# Binder design against the YCII-related domain-containing protein, trial by trial

The target is the YCII-related domain-containing protein from an Actinomycetes bacterium.

Target sequence: MNRTLDEGEAAATMPRFACFLRPPTSDPRPVSAEVLAAHTAYLHQLLADGRLVAAGLLDDPREGLMVFDAVDLEHARAIAAADPAVADGGRQAIVRQWNVEIERSRETTSPT

Starting design, an antibody Fv with heavy chain (H:) and light chain (L:), each numbered sequentially: VH: EVQLVESGGGLVKPGGSLRLSCAASGYTDDFYNIHWVRQAPGKGLEWIGYITMSNGSTHYNEKFKTRFTISVDKAKNSAYLQMNSLRAEDTAVYYCTRSEGWRLIFDYWGQGTLVTVSS VL: DIQMTQSPSSLSASVGDRVTITCRASEDIYGYLAWYQQKPGKVPKLLIYDADKLQTGVPSRFSGTGSGTDYTLTISSLQPEDVATYFCQQNYSFPLTFGQGTKLEIK

Modelled complex:
């Protein structure tokens, strides 16, 4: 057991990033149904890979937020650029490292 | 084929409450939203809000947020609309409808259920 | 909230006529607009999405156009089965809002 370190040691975490997806200013037309389907599949892949924390619409249905873990900002930007909605040009990604200092306790696996 | 079936409509007095159900079937994708939309007799359509079926997250039209609550029972693949403090102007056919991902466009509609609020 | 205003409120036309129905948004919605058909006693059916994209299974006599605040649904040659009320809907901002409807009848 690692009980002697539990109080003073947090589990190492990868850096966390917020990626805002916004329509381009000059031509904010809808993204095609095919690109949106590919975008949704990409998010599910990121979730299955353990990178995606959460994703969804903001209070503007043209805007999304995805929160994911990456090794650094260069890697986070590559993840954002690979999003089909970004690669199509229908959405612009704004990637910021999010230094999370306060969060709800996460569910932990029970020892068996 | 996707099917949506509403139930629970009826006659209720002002100030009363009613719970509508929307049973979804014929679909295996676990990422979709169920919206509630109403249509007063002889009037247009009014969006109430939606729930994400996989996790219960909701988004409401602010007009309804204090009186109406949307919920999900994942085991029954069903969404619910709890309506409280009902008024005569809430008299309408209530539809549930579906959207996928970010589209917010309604391509599958239930048959509707009539709610009448009257003395 | 984005208000959607349709015109005309009602319209009579003959079989074979070209019919246009307009929808005006209270602010720019950049093509985030859908059109629905509701036949008497039926539920709404999606016709057009993204302002000008035809939904699968919808006859090619239906088309959509527009930009900014002004959008048009066109029926190139009216058929008897097109008797319905037509609604526009914006998905540009929350809350999602619909036009008040245009009732179309055959003369």
């Amino acid at each position: 057991m690692n009980r002697t370190l539990d109080e003073g040691e947090a589990a190492a975490t990868m850096p966390r990033f917020a990626c805002f997806l916004r329509p381009p200013t000059s031509d904010p037309r809808p993204v095609s149904a095919e690109v949106l389907a590919a975008h949704t599949a990409y998010l599910h892949q990121l979730l299955a890979d353990g990178r995606l924390v959460a994703a969804g619409l903001l209070d503007d249905p043209r805007e999304g937020l995805m929160v994911f873990d990456a090794v650094d900002l260069e890697h986070a930007r590559a993840i954002a650029a690979a999003d089909p909605a970004v690669a199509d040009g229908g959405r612009q990604a704004i990637v910021r490292q999010w230094n999370v200092e306060i969060e709800r306790s996460r569910e932990t696996t029970s020892p068996t | 084929e996707v099917q949506l079936v509403e139930s629970g409509g009826g006659l209720v007095k002002p100030g009363g409450s009613l719970r509508l159900s929307c049973a979804a079937s014929g679909y295996t994708d676990d990422f979709y939203n169920i919206h509630w939309v109403r249509q007063a007799p002889g009037k247009g359509l009014e969006w109430i809000g939606y729930i994400t079926m996989s996790n219960g997250s909701t988004h409401y039209n602010e007009k309804f947020k204090t009186r109406f609550t949307i919920s999900v029972d994942k085991a029954k693949n069903s969404a619910y609309l709890q309506m409280n403090s009902l008024r005569a102007e809430d008299t309408a056919v209530y539809y549930c409808t579906r959207s996928e991902g970010w589209r917010l466009i309604f391509d599958y509609w239930g048959q509707g259920t009539l709610v009448t609020v009257s003395s | 909230d984005i208000q959607m205003t349709q015109s005309p409120s009602s319209l009579s036309a003959s079989v074979g006529d070209r019919v246009t129905i307009t929808c005006r948004a209270s602010e720019d919605i950049y093509g985030y607009l859908a059109w629905y058909q509701q036949k008497p006693g039926k539920v709404p059916k999606l016709l057009i999405y993204d302002a000008d994209k035809l939904q699968t299974g919808v006859p090619s006599r239906f088309s959509g156009t527009g930009s900014g605040t002004d959008y048009t649904l066109t029926i190139s040659s009216l058929q008897p089965e097109d008797v319905a009320t037509y609604f526009c809907q914006q998905n540009y901002s929350f809350p999602l809002t619909f036009g008040q409807g245009t009732k179309l009848e055959i003369k």

Every structure here is modelled, and every verdict on binding comes from a score computed on a predicted interface, not from a measurement.

## 1. L:Tyr32 to Ser

Does L:Tyr32 to Ser improve predicted binding to the target?

Result: No, predicted binding gets worse, and the starting design stays the template. L:Tyr32, in CDR-L1, lies against the target's Arg29, Pro30 and Arg62 and hydrogen-bonds to its Arg91. L:Ser32 keeps only the contact with Pro30. L:Tyr30 and L:Tyr49 pick up new contacts nearby, but the backbone hydrogen bond from L:Tyr92 to the target's Arg62 disappears. Serine is probably too small to replace the tyrosine ring.

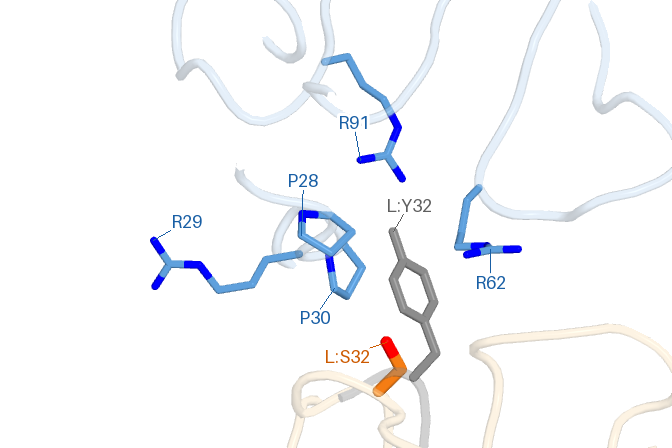
Close-up of L:Tyr32 to Ser, with the old side chain in gray, the new one in orange and target residues, including Arg29, Pro30, Arg62 and Arg91, in blue. Dashes in these pictures mark polar contacts in a single prediction; the description keeps to bonds found in a majority of the models.

## 2. H:Arg103 to Lys, L:Tyr30 to Arg, L:Tyr32 to Phe

True or false: with H:Arg103 to Lys, L:Tyr30 to Arg and L:Tyr32 to Phe, the binder is no longer predicted to bind the target as well as the template.

Result: True, it is predicted to bind far less well, and the template is unchanged. In the template, H:Arg103 (CDR-H3) lies against the target's Leu36, L:Tyr30 (CDR-L1) touches Pro28, and L:Tyr32 holds Arg29, Pro30, Arg62 and Arg91. The mutant has no placement the model trusts, so its new contacts cannot be read. One possible factor is charge: L:Arg30 brings a positive side chain to a surface that already has the target's Arg29. The three edits cannot be separated here.

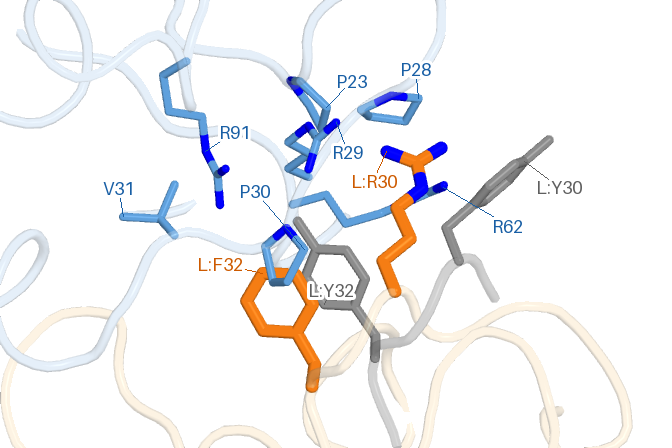
Close-up of L:Tyr32 to Phe and L:Tyr30 to Arg, with target residues including Pro28, Arg29, Arg62 and Arg91.

## 3. L:Asp50 to Arg

Does the L:Asp50 to Arg mutant represent an improvement in predicted binding to the target?

Result: No, a large regression in the prediction, so the template stays. L:Asp50, in CDR-L2, rests against the target's Pro30. With arginine there, the model no longer settles on a reliable pose. The edit swaps a negative charge for a positive one close to the target's Arg29, and repulsion between like charges is a likely reason.

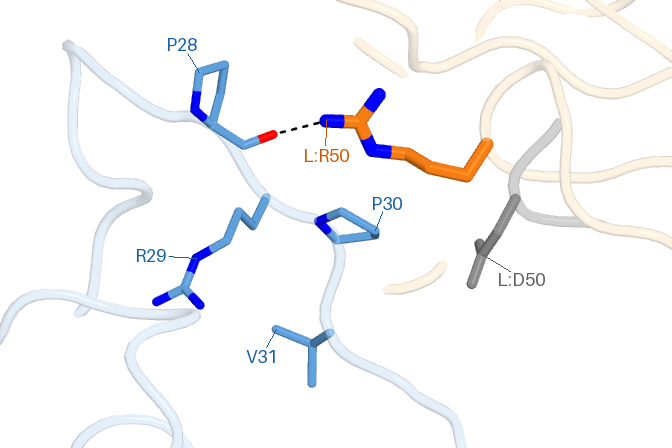
Close-up of L:Asp50 to Arg, with the target's Pro28, Arg29, Pro30 and Val31.

## 4. H:Leu104 to Met, L:Tyr32 to Arg

Does pairing H:Leu104 to Met with L:Tyr32 to Arg improve predicted binding to the target?

Result: No, it makes predicted binding far worse, and the template stays. H:Leu104, in CDR-H3, sits against the target's Leu57 and Pro61; H:Met104 only grazes Leu57. L:Arg32 gives up all the tyrosine's contacts for one side-chain hydrogen bond to the backbone of the target's Val31. L:Tyr30 also loses Pro28, and L:Tyr92 its backbone hydrogen bond to Arg62. Arginine probably suits position 32 poorly, since the target's Arg62 and Arg91 are already positive there, but the two edits are not tested apart.

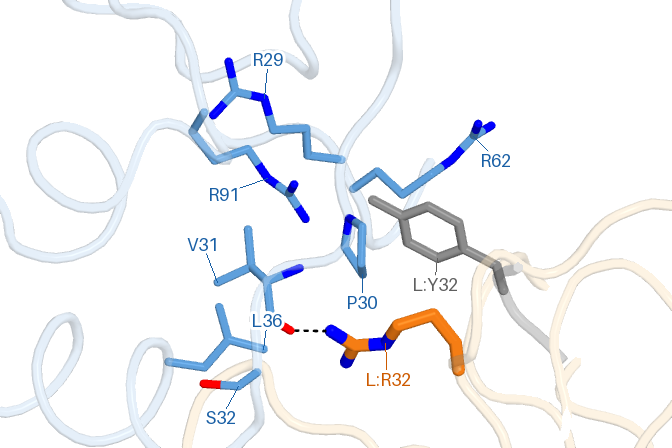
Close-up of L:Tyr32 to Arg, with target residues including Arg29, Val31, Arg62 and Arg91.

## 5. L:Tyr32 to Trp, L:Asp50 to Phe, L:Phe94 to Ile

True or false: with L:Tyr32 to Trp, L:Asp50 to Phe and L:Phe94 to Ile, the mutant is no longer predicted to bind the target as well as the template.

Result: True, the predicted loss is large, and the template is kept. The edits touch three light-chain loops at once. In the template, L:Tyr32 contacts the target's arginines and Pro30, L:Asp50 touches Pro30, and L:Phe94 (CDR-L3) covers Asp59 and Pro61. No dependable pose emerges for the mutant. The set removes a negative charge, a tyrosine hydroxyl and an aromatic ring, any of which might matter; this trial cannot say which does.

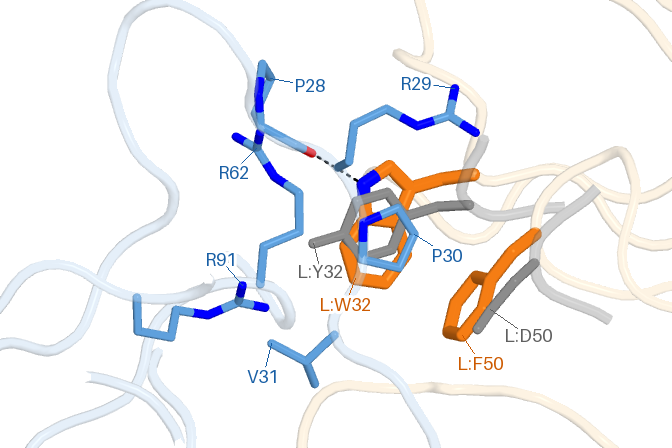
Close-up of L:Tyr32 to Trp and L:Asp50 to Phe, with target residues including Arg29, Pro30, Arg62 and Arg91.

## 6. L:Gly31 to Asp

Does the L:Gly31 to Asp mutant represent an improvement in predicted binding to the target?

Result: Yes, a predicted improvement, and this mutant becomes the template. L:Gly31, in CDR-L1, has no side chain and merely brushes the target's Pro30. L:Asp31 lies against both Arg29 and Pro30 and forms a salt bridge with Arg29. A negative side chain facing a positive one is the likely reason for the gain, and this edit is tested alone.

## 7. H:Phe31 to Tyr, H:His59 to Arg, L:Tyr92 to His

Do H:Phe31 to Tyr, H:His59 to Arg and L:Tyr92 to His together improve predicted binding to the target?

Result: Yes, predicted binding is better, and all three edits join the template. H:Phe31 (CDR-H1) only skims the target's Thr40 and His44, while H:Tyr31 rests firmly on both. H:His59 (CDR-H2) skims Asp59; H:Arg59 lies against it and hydrogen-bonds to the backbone of Leu58. L:His92 (CDR-L3) keeps the tyrosine's contacts with Arg62, including both hydrogen bonds. The salt bridge from L:Asp31 to Arg29 is lost. The new heavy-chain contacts, with arginine beside an acidic residue, plausibly explain the gain, but the edits' shares are unknown.

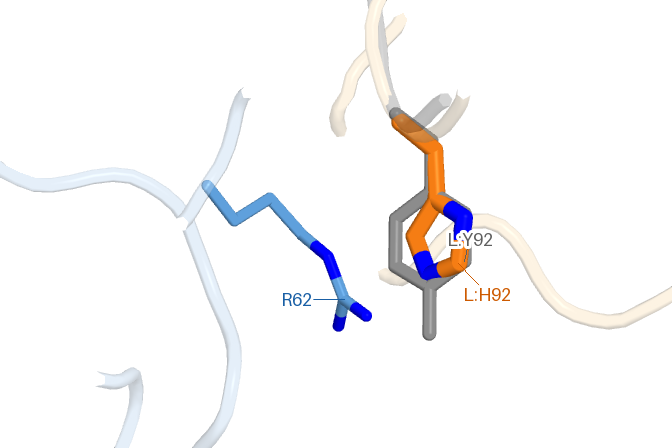
Close-up of L:Tyr92 to His, with the target's Arg62.

## 8. H:Tyr31 to Leu, H:Leu104 to Arg, L:Tyr30 to Phe

True or false: with H:Tyr31 to Leu, H:Leu104 to Arg and L:Tyr30 to Phe, the mutant is no longer predicted to bind the target as well as the template.

Result: True, it is predicted to bind far less well, and the template stands. There, H:Tyr31 touches the target's Thr40 and His44, H:Leu104 covers Leu57 and Pro61, and L:Tyr30 rests on Pro28 and Arg29. The model finds no reliable pose once all three change. A charged arginine in place of a leucine that faces nonpolar residues is a plausible cause, though the other two edits may contribute.

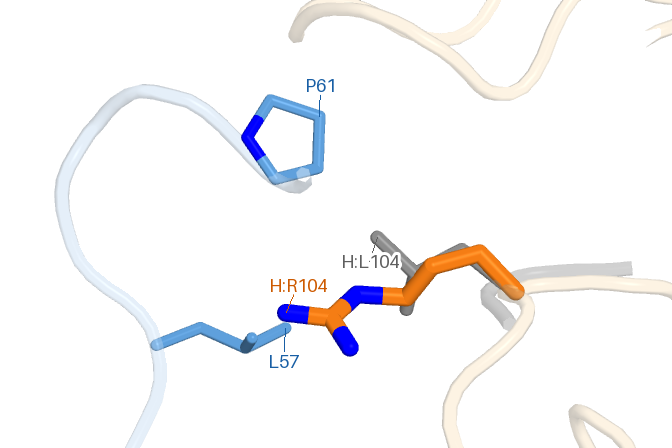
Close-up of H:Leu104 to Arg, the mutant laid onto the earlier design's pose, with the target's Leu57 and Pro61.

## 9. L:Asn91 to Gly, L:Phe94 to Tyr

Does the mutant with L:Asn91 to Gly and L:Phe94 to Tyr represent an improvement in predicted binding to the target?

Result: No, a predicted regression, and the template is retained. Both residues are in CDR-L3. Position 91 only grazes the target's Pro61 before and after, and L:Tyr94 keeps the phenylalanine's contacts with Asp59 and Pro61. The changes appear elsewhere: H:Arg59 loses its hydrogen bond to the backbone of Leu58, while H:Trp102 leaves Gly56 and gains Leu36 and Arg91. The lost hydrogen bond may account for part of the drop, but neither edit can be singled out.

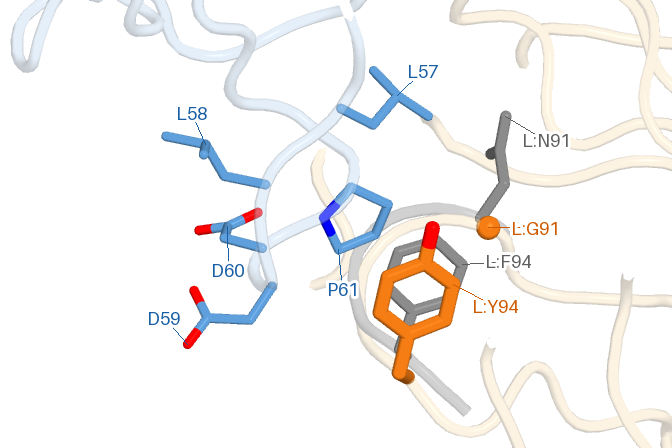
Close-up of L:Phe94 to Tyr and L:Asn91 to Gly, with target residues including Leu58, Asp59 and Pro61.

## 10. H:Arg103 to Pro, L:His92 to Tyr, L:Phe94 to Tyr

Does combining H:Arg103 to Pro, L:His92 to Tyr and L:Phe94 to Tyr improve predicted binding to the target?

Result: No, it makes predicted binding worse, and the template is unchanged. H:Pro103 still touches the target's Leu36, and L:Tyr94 still covers Asp59 and Pro61. L:Tyr92 keeps its backbone hydrogen bond to Arg62 but lacks the side-chain one that L:His92 makes. H:Trp102 gains contacts, among them a hydrogen bond to the backbone of Pro61. The missing polar contact with Arg62 is one candidate reason, but the edits come together and the contacts do not settle it.

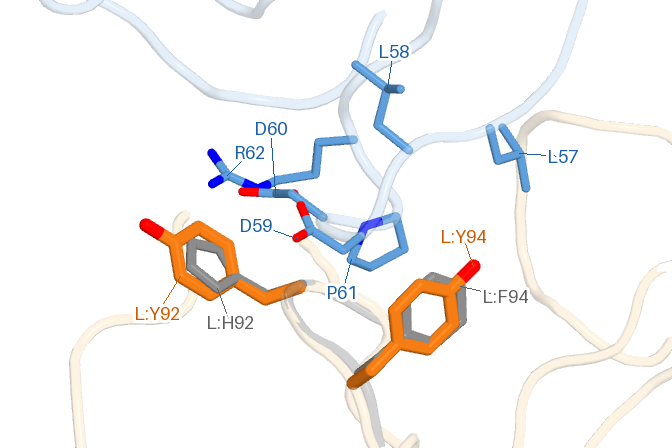
Close-up of L:Phe94 to Tyr and L:His92 to Tyr, with target residues including Asp59, Pro61 and Arg62.

## 11. L:Tyr30 to Trp, L:Tyr32 to Ala

True or false: with L:Tyr30 to Trp and L:Tyr32 to Ala, the mutant is no longer predicted to bind the target as well as the template.

Result: True, predicted binding is far weaker, and the template stays. L:Trp30 keeps the tyrosine's contacts with the target's Pro28 and Arg29. L:Tyr32, which in this template also hydrogen-bonds to the backbone of Pro28 and Arg29, becomes an alanine that scarcely meets Pro30. L:Asp31 regains its salt bridge with Arg29, yet the prediction still falls. Alanine has neither ring nor hydroxyl, so its lost contacts are the likelier cause, though the edits are not separated.

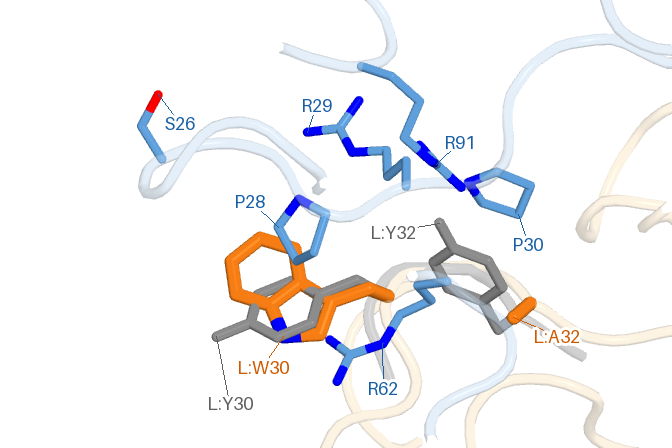
Close-up of L:Tyr32 to Ala and L:Tyr30 to Trp, with target residues including Pro28, Arg29, Arg62 and Arg91.

## 12. L:Gln55 to Glu

Does the L:Gln55 to Glu mutant represent an improvement in predicted binding to the target?

Result: No; predicted binding is neither better nor worse, and the edit is not carried forward. L:Gln55, in CDR-L2, has no lasting contact with the target, and neither does L:Glu55. The one recorded shift is L:Tyr49 touching the target's Ala33. A charge added away from the interface probably has little to act on.

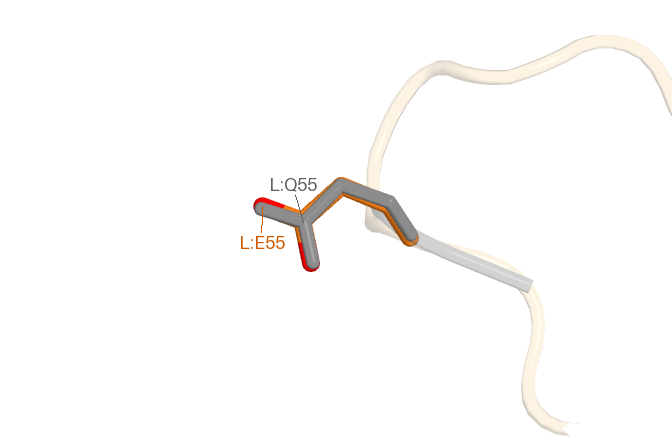
Close-up of L:Gln55 to Glu, with no target residue close enough to be drawn.

## 13. L:Tyr32 to Asn

Does L:Tyr32 to Asn improve predicted binding to the target?

Result: No, it makes predicted binding far worse, and the template is kept. L:Asn32 retains only the contact with the target's Pro30, losing the tyrosine's hydrogen bonds and its hold on Arg29 and Arg62. The salt bridge from L:Asp31 to Arg29 returns, and H:Trp102 gains Leu36 and Arg91, without making up the difference. Asparagine is polar but small and has no ring, which probably leaves the arginines poorly covered.

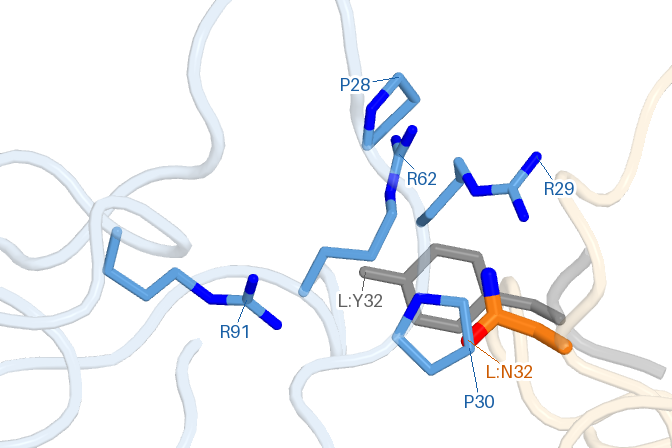
Close-up of L:Tyr32 to Asn, with target residues including Pro28, Arg29, Arg62 and Arg91.

## 14. L:Asn91 to Asp

True or false: with L:Asn91 to Asp, the mutant is no longer predicted to bind the target as well as the template.

Result: False; it is predicted to bind about as well, and the template remains in place. Position 91 grazes the target's Pro61 with either residue. H:Arg103 gains a hydrogen bond to the backbone of Val31 and a contact with Ala33, but the prediction does not rise with them. The side chain's slight contact with the target probably explains why the new charge matters little.

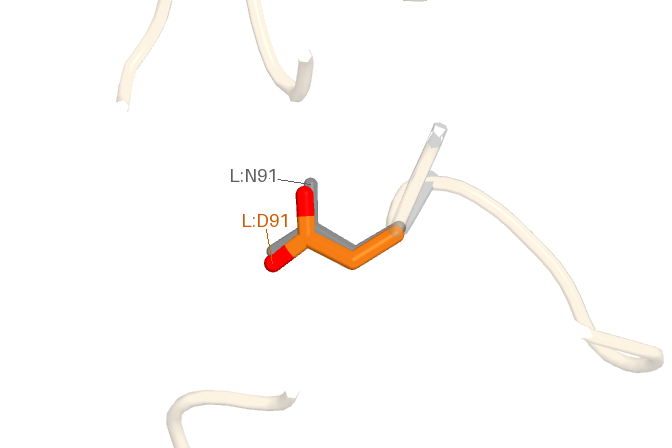
Close-up of L:Asn91 to Asp, with no target residue close enough to be drawn.

## 15. L:Tyr32 to Phe

Does the L:Tyr32 to Phe mutant represent an improvement in predicted binding to the target?

Result: No, a large predicted regression, and the template stays. This edit removes only the hydroxyl and keeps the ring. The tyrosine's side chain hydrogen-bonds to the target's Arg91 and to the backbone of Pro28 and Arg29, which phenylalanine cannot do. The mutant has no pose the model trusts. Since the edit stands alone, the hydroxyl itself appears to matter.

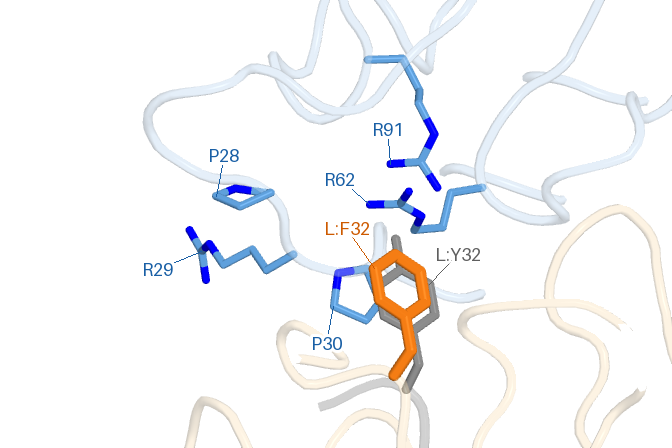
Close-up of L:Tyr32 to Phe, with target residues including Pro28, Arg29, Arg62 and Arg91.

## 16. L:Lys53 to Thr, L:Asn91 to Tyr

Do L:Lys53 to Thr and L:Asn91 to Tyr together improve predicted binding to the target?

Result: Yes, predicted binding is better, and both edits enter the template. Neither position gains much directly: 53, in CDR-L2, makes no lasting contact before or after, and 91 still only grazes the target's Pro61. Instead, H:Trp102 leaves Gly56 and reaches Arg62, Glu63 and Ala85, while L:Asp31 loses Pro30. The broader tryptophan contact may underlie the gain, but the contacts do not show how the edits bring it about, or which one matters.

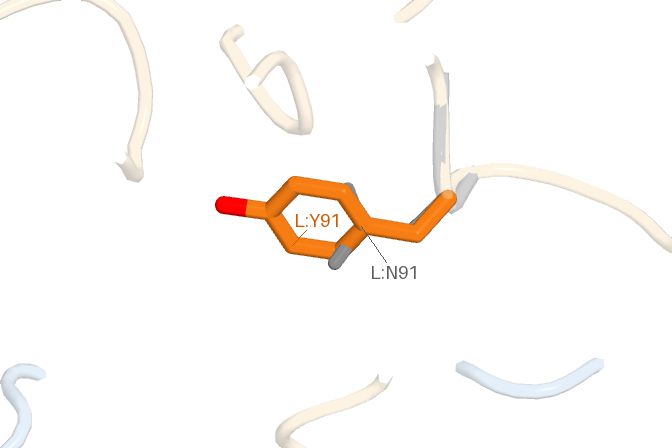
Close-up of L:Asn91 to Tyr, with no target residue close enough to be drawn.

## 17. H:Asp29 to Leu, H:Arg103 to Pro

True or false: with H:Asp29 to Leu and H:Arg103 to Pro, the mutant is no longer predicted to bind the target as well as the template.

Result: True, it is predicted to bind less well, and the template is unchanged. H:Asp29, in CDR-H1, brushes the target's His44, a contact H:Leu29 lacks. H:Pro103 still touches Leu36. H:Trp102 gains a hydrogen bond to the backbone of Pro61 but loses Leu21 and Ala85. That reduced nonpolar contact may explain the drop, with the two edits' shares unresolved.

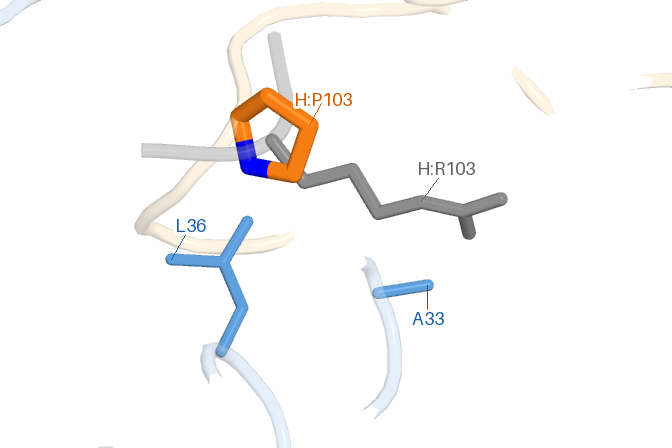
Close-up of H:Arg103 to Pro, with the target's Ala33 and Leu36.

## 18. H:Trp102 to Val, H:Leu104 to Val

Does the mutant with H:Trp102 to Val and H:Leu104 to Val represent an improvement in predicted binding to the target?

Result: No, a predicted regression, and the template is kept. H:Trp102 reaches the target's Leu21, Leu36, His39, Leu57, Arg62, Glu63, Ala85 and Arg91; H:Val102 keeps only Leu36 and Leu57. H:Val104 just grazes Leu57 and Pro61, which H:Leu104 covers well. Both valines are smaller, so lost nonpolar contact is the likely cause, though the edits are not tested apart.

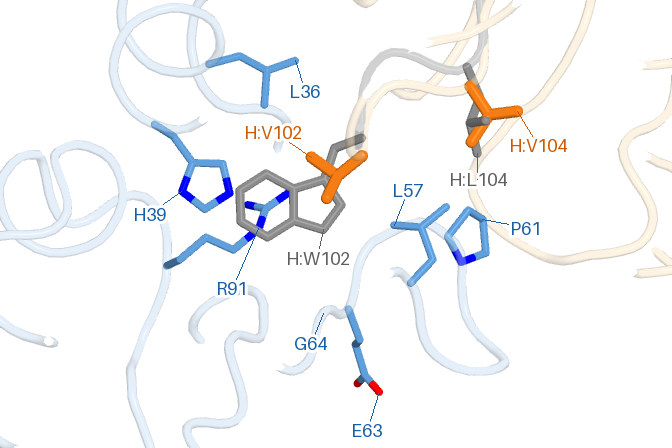
Close-up of H:Trp102 to Val and H:Leu104 to Val, with target residues including Leu36, His39, Leu57 and Pro61.

## The best design

The overall best is the mutant from trial 16, predicted to bind far better than the starting design. It carries H:Phe31 to Tyr, H:His59 to Arg, L:Gly31 to Asp, L:Lys53 to Thr, L:Asn91 to Tyr and L:Tyr92 to His.

Best design: VH: EVQLVESGGGLVKPGGSLRLSCAASGYTDDYYNIHWVRQAPGKGLEWIGYITMSNGSTRYNEKFKTRFTISVDKAKNSAYLQMNSLRAEDTAVYYCTRSEGWRLIFDYWGQGTLVTVSS VL: DIQMTQSPSSLSASVGDRVTITCRASEDIYDYLAWYQQKPGKVPKLLIYDADTLQTGVPSRFSGTGSGTDYTLTISSLQPEDVATYFCQQYHSFPLTFGQGTKLEIK

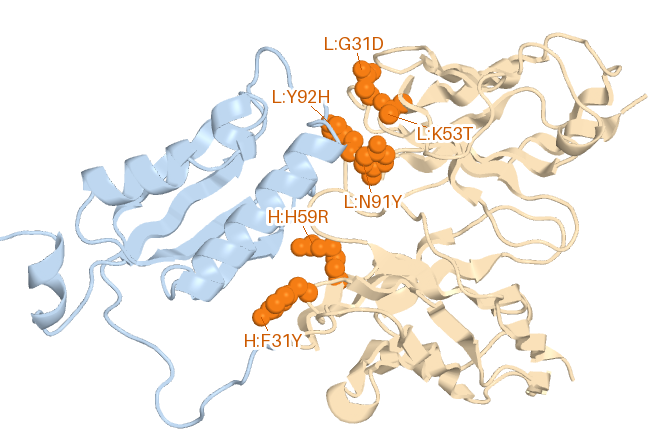
The whole final complex, with the target in pale blue, the binder in pale orange and the side chains that differ from the start as orange spheres.

## What does this target want from a binder?

The predictions favor a tyrosine at L:32 above all. Every replacement tried there scores lower: Ser, Asn and Phe alone, and Arg, Trp, Phe and Ala alongside other edits. The ring covers the target's Arg29, Pro30 and Arg62, and the hydroxyl makes hydrogen bonds. Neither a ring alone nor a small polar group alone is enough.

Around the target's Arg29, they favor negative charge. L:Asp31 helps when tested alone, and L:Asp50 to Arg costs a great deal. Adding positive charge to this part of the light chain looks best avoided.

In CDR-H3, they favor a large nonpolar surface against the target's Leu21, Leu36 and Leu57. H:Trp102 and H:Leu104 supply it, and the trials that shrink or charge these side chains all score lower, though always with edits combined. H:Arg103 also seems worth keeping, but its replacements are never tested alone.

At the edges, H:Tyr31 near His44, H:Arg59 beside Asp59 and L:His92 on Arg62 arrive together in a better-scoring mutant, so their separate worth is unknown. L:Phe94 covers Asp59 and Pro61, and no trial that changes it does better. L:55 tolerates a change without much effect. L:91 tolerates Asp, and its Tyr is part of a gain shared with L:Thr53, for reasons the contacts leave open.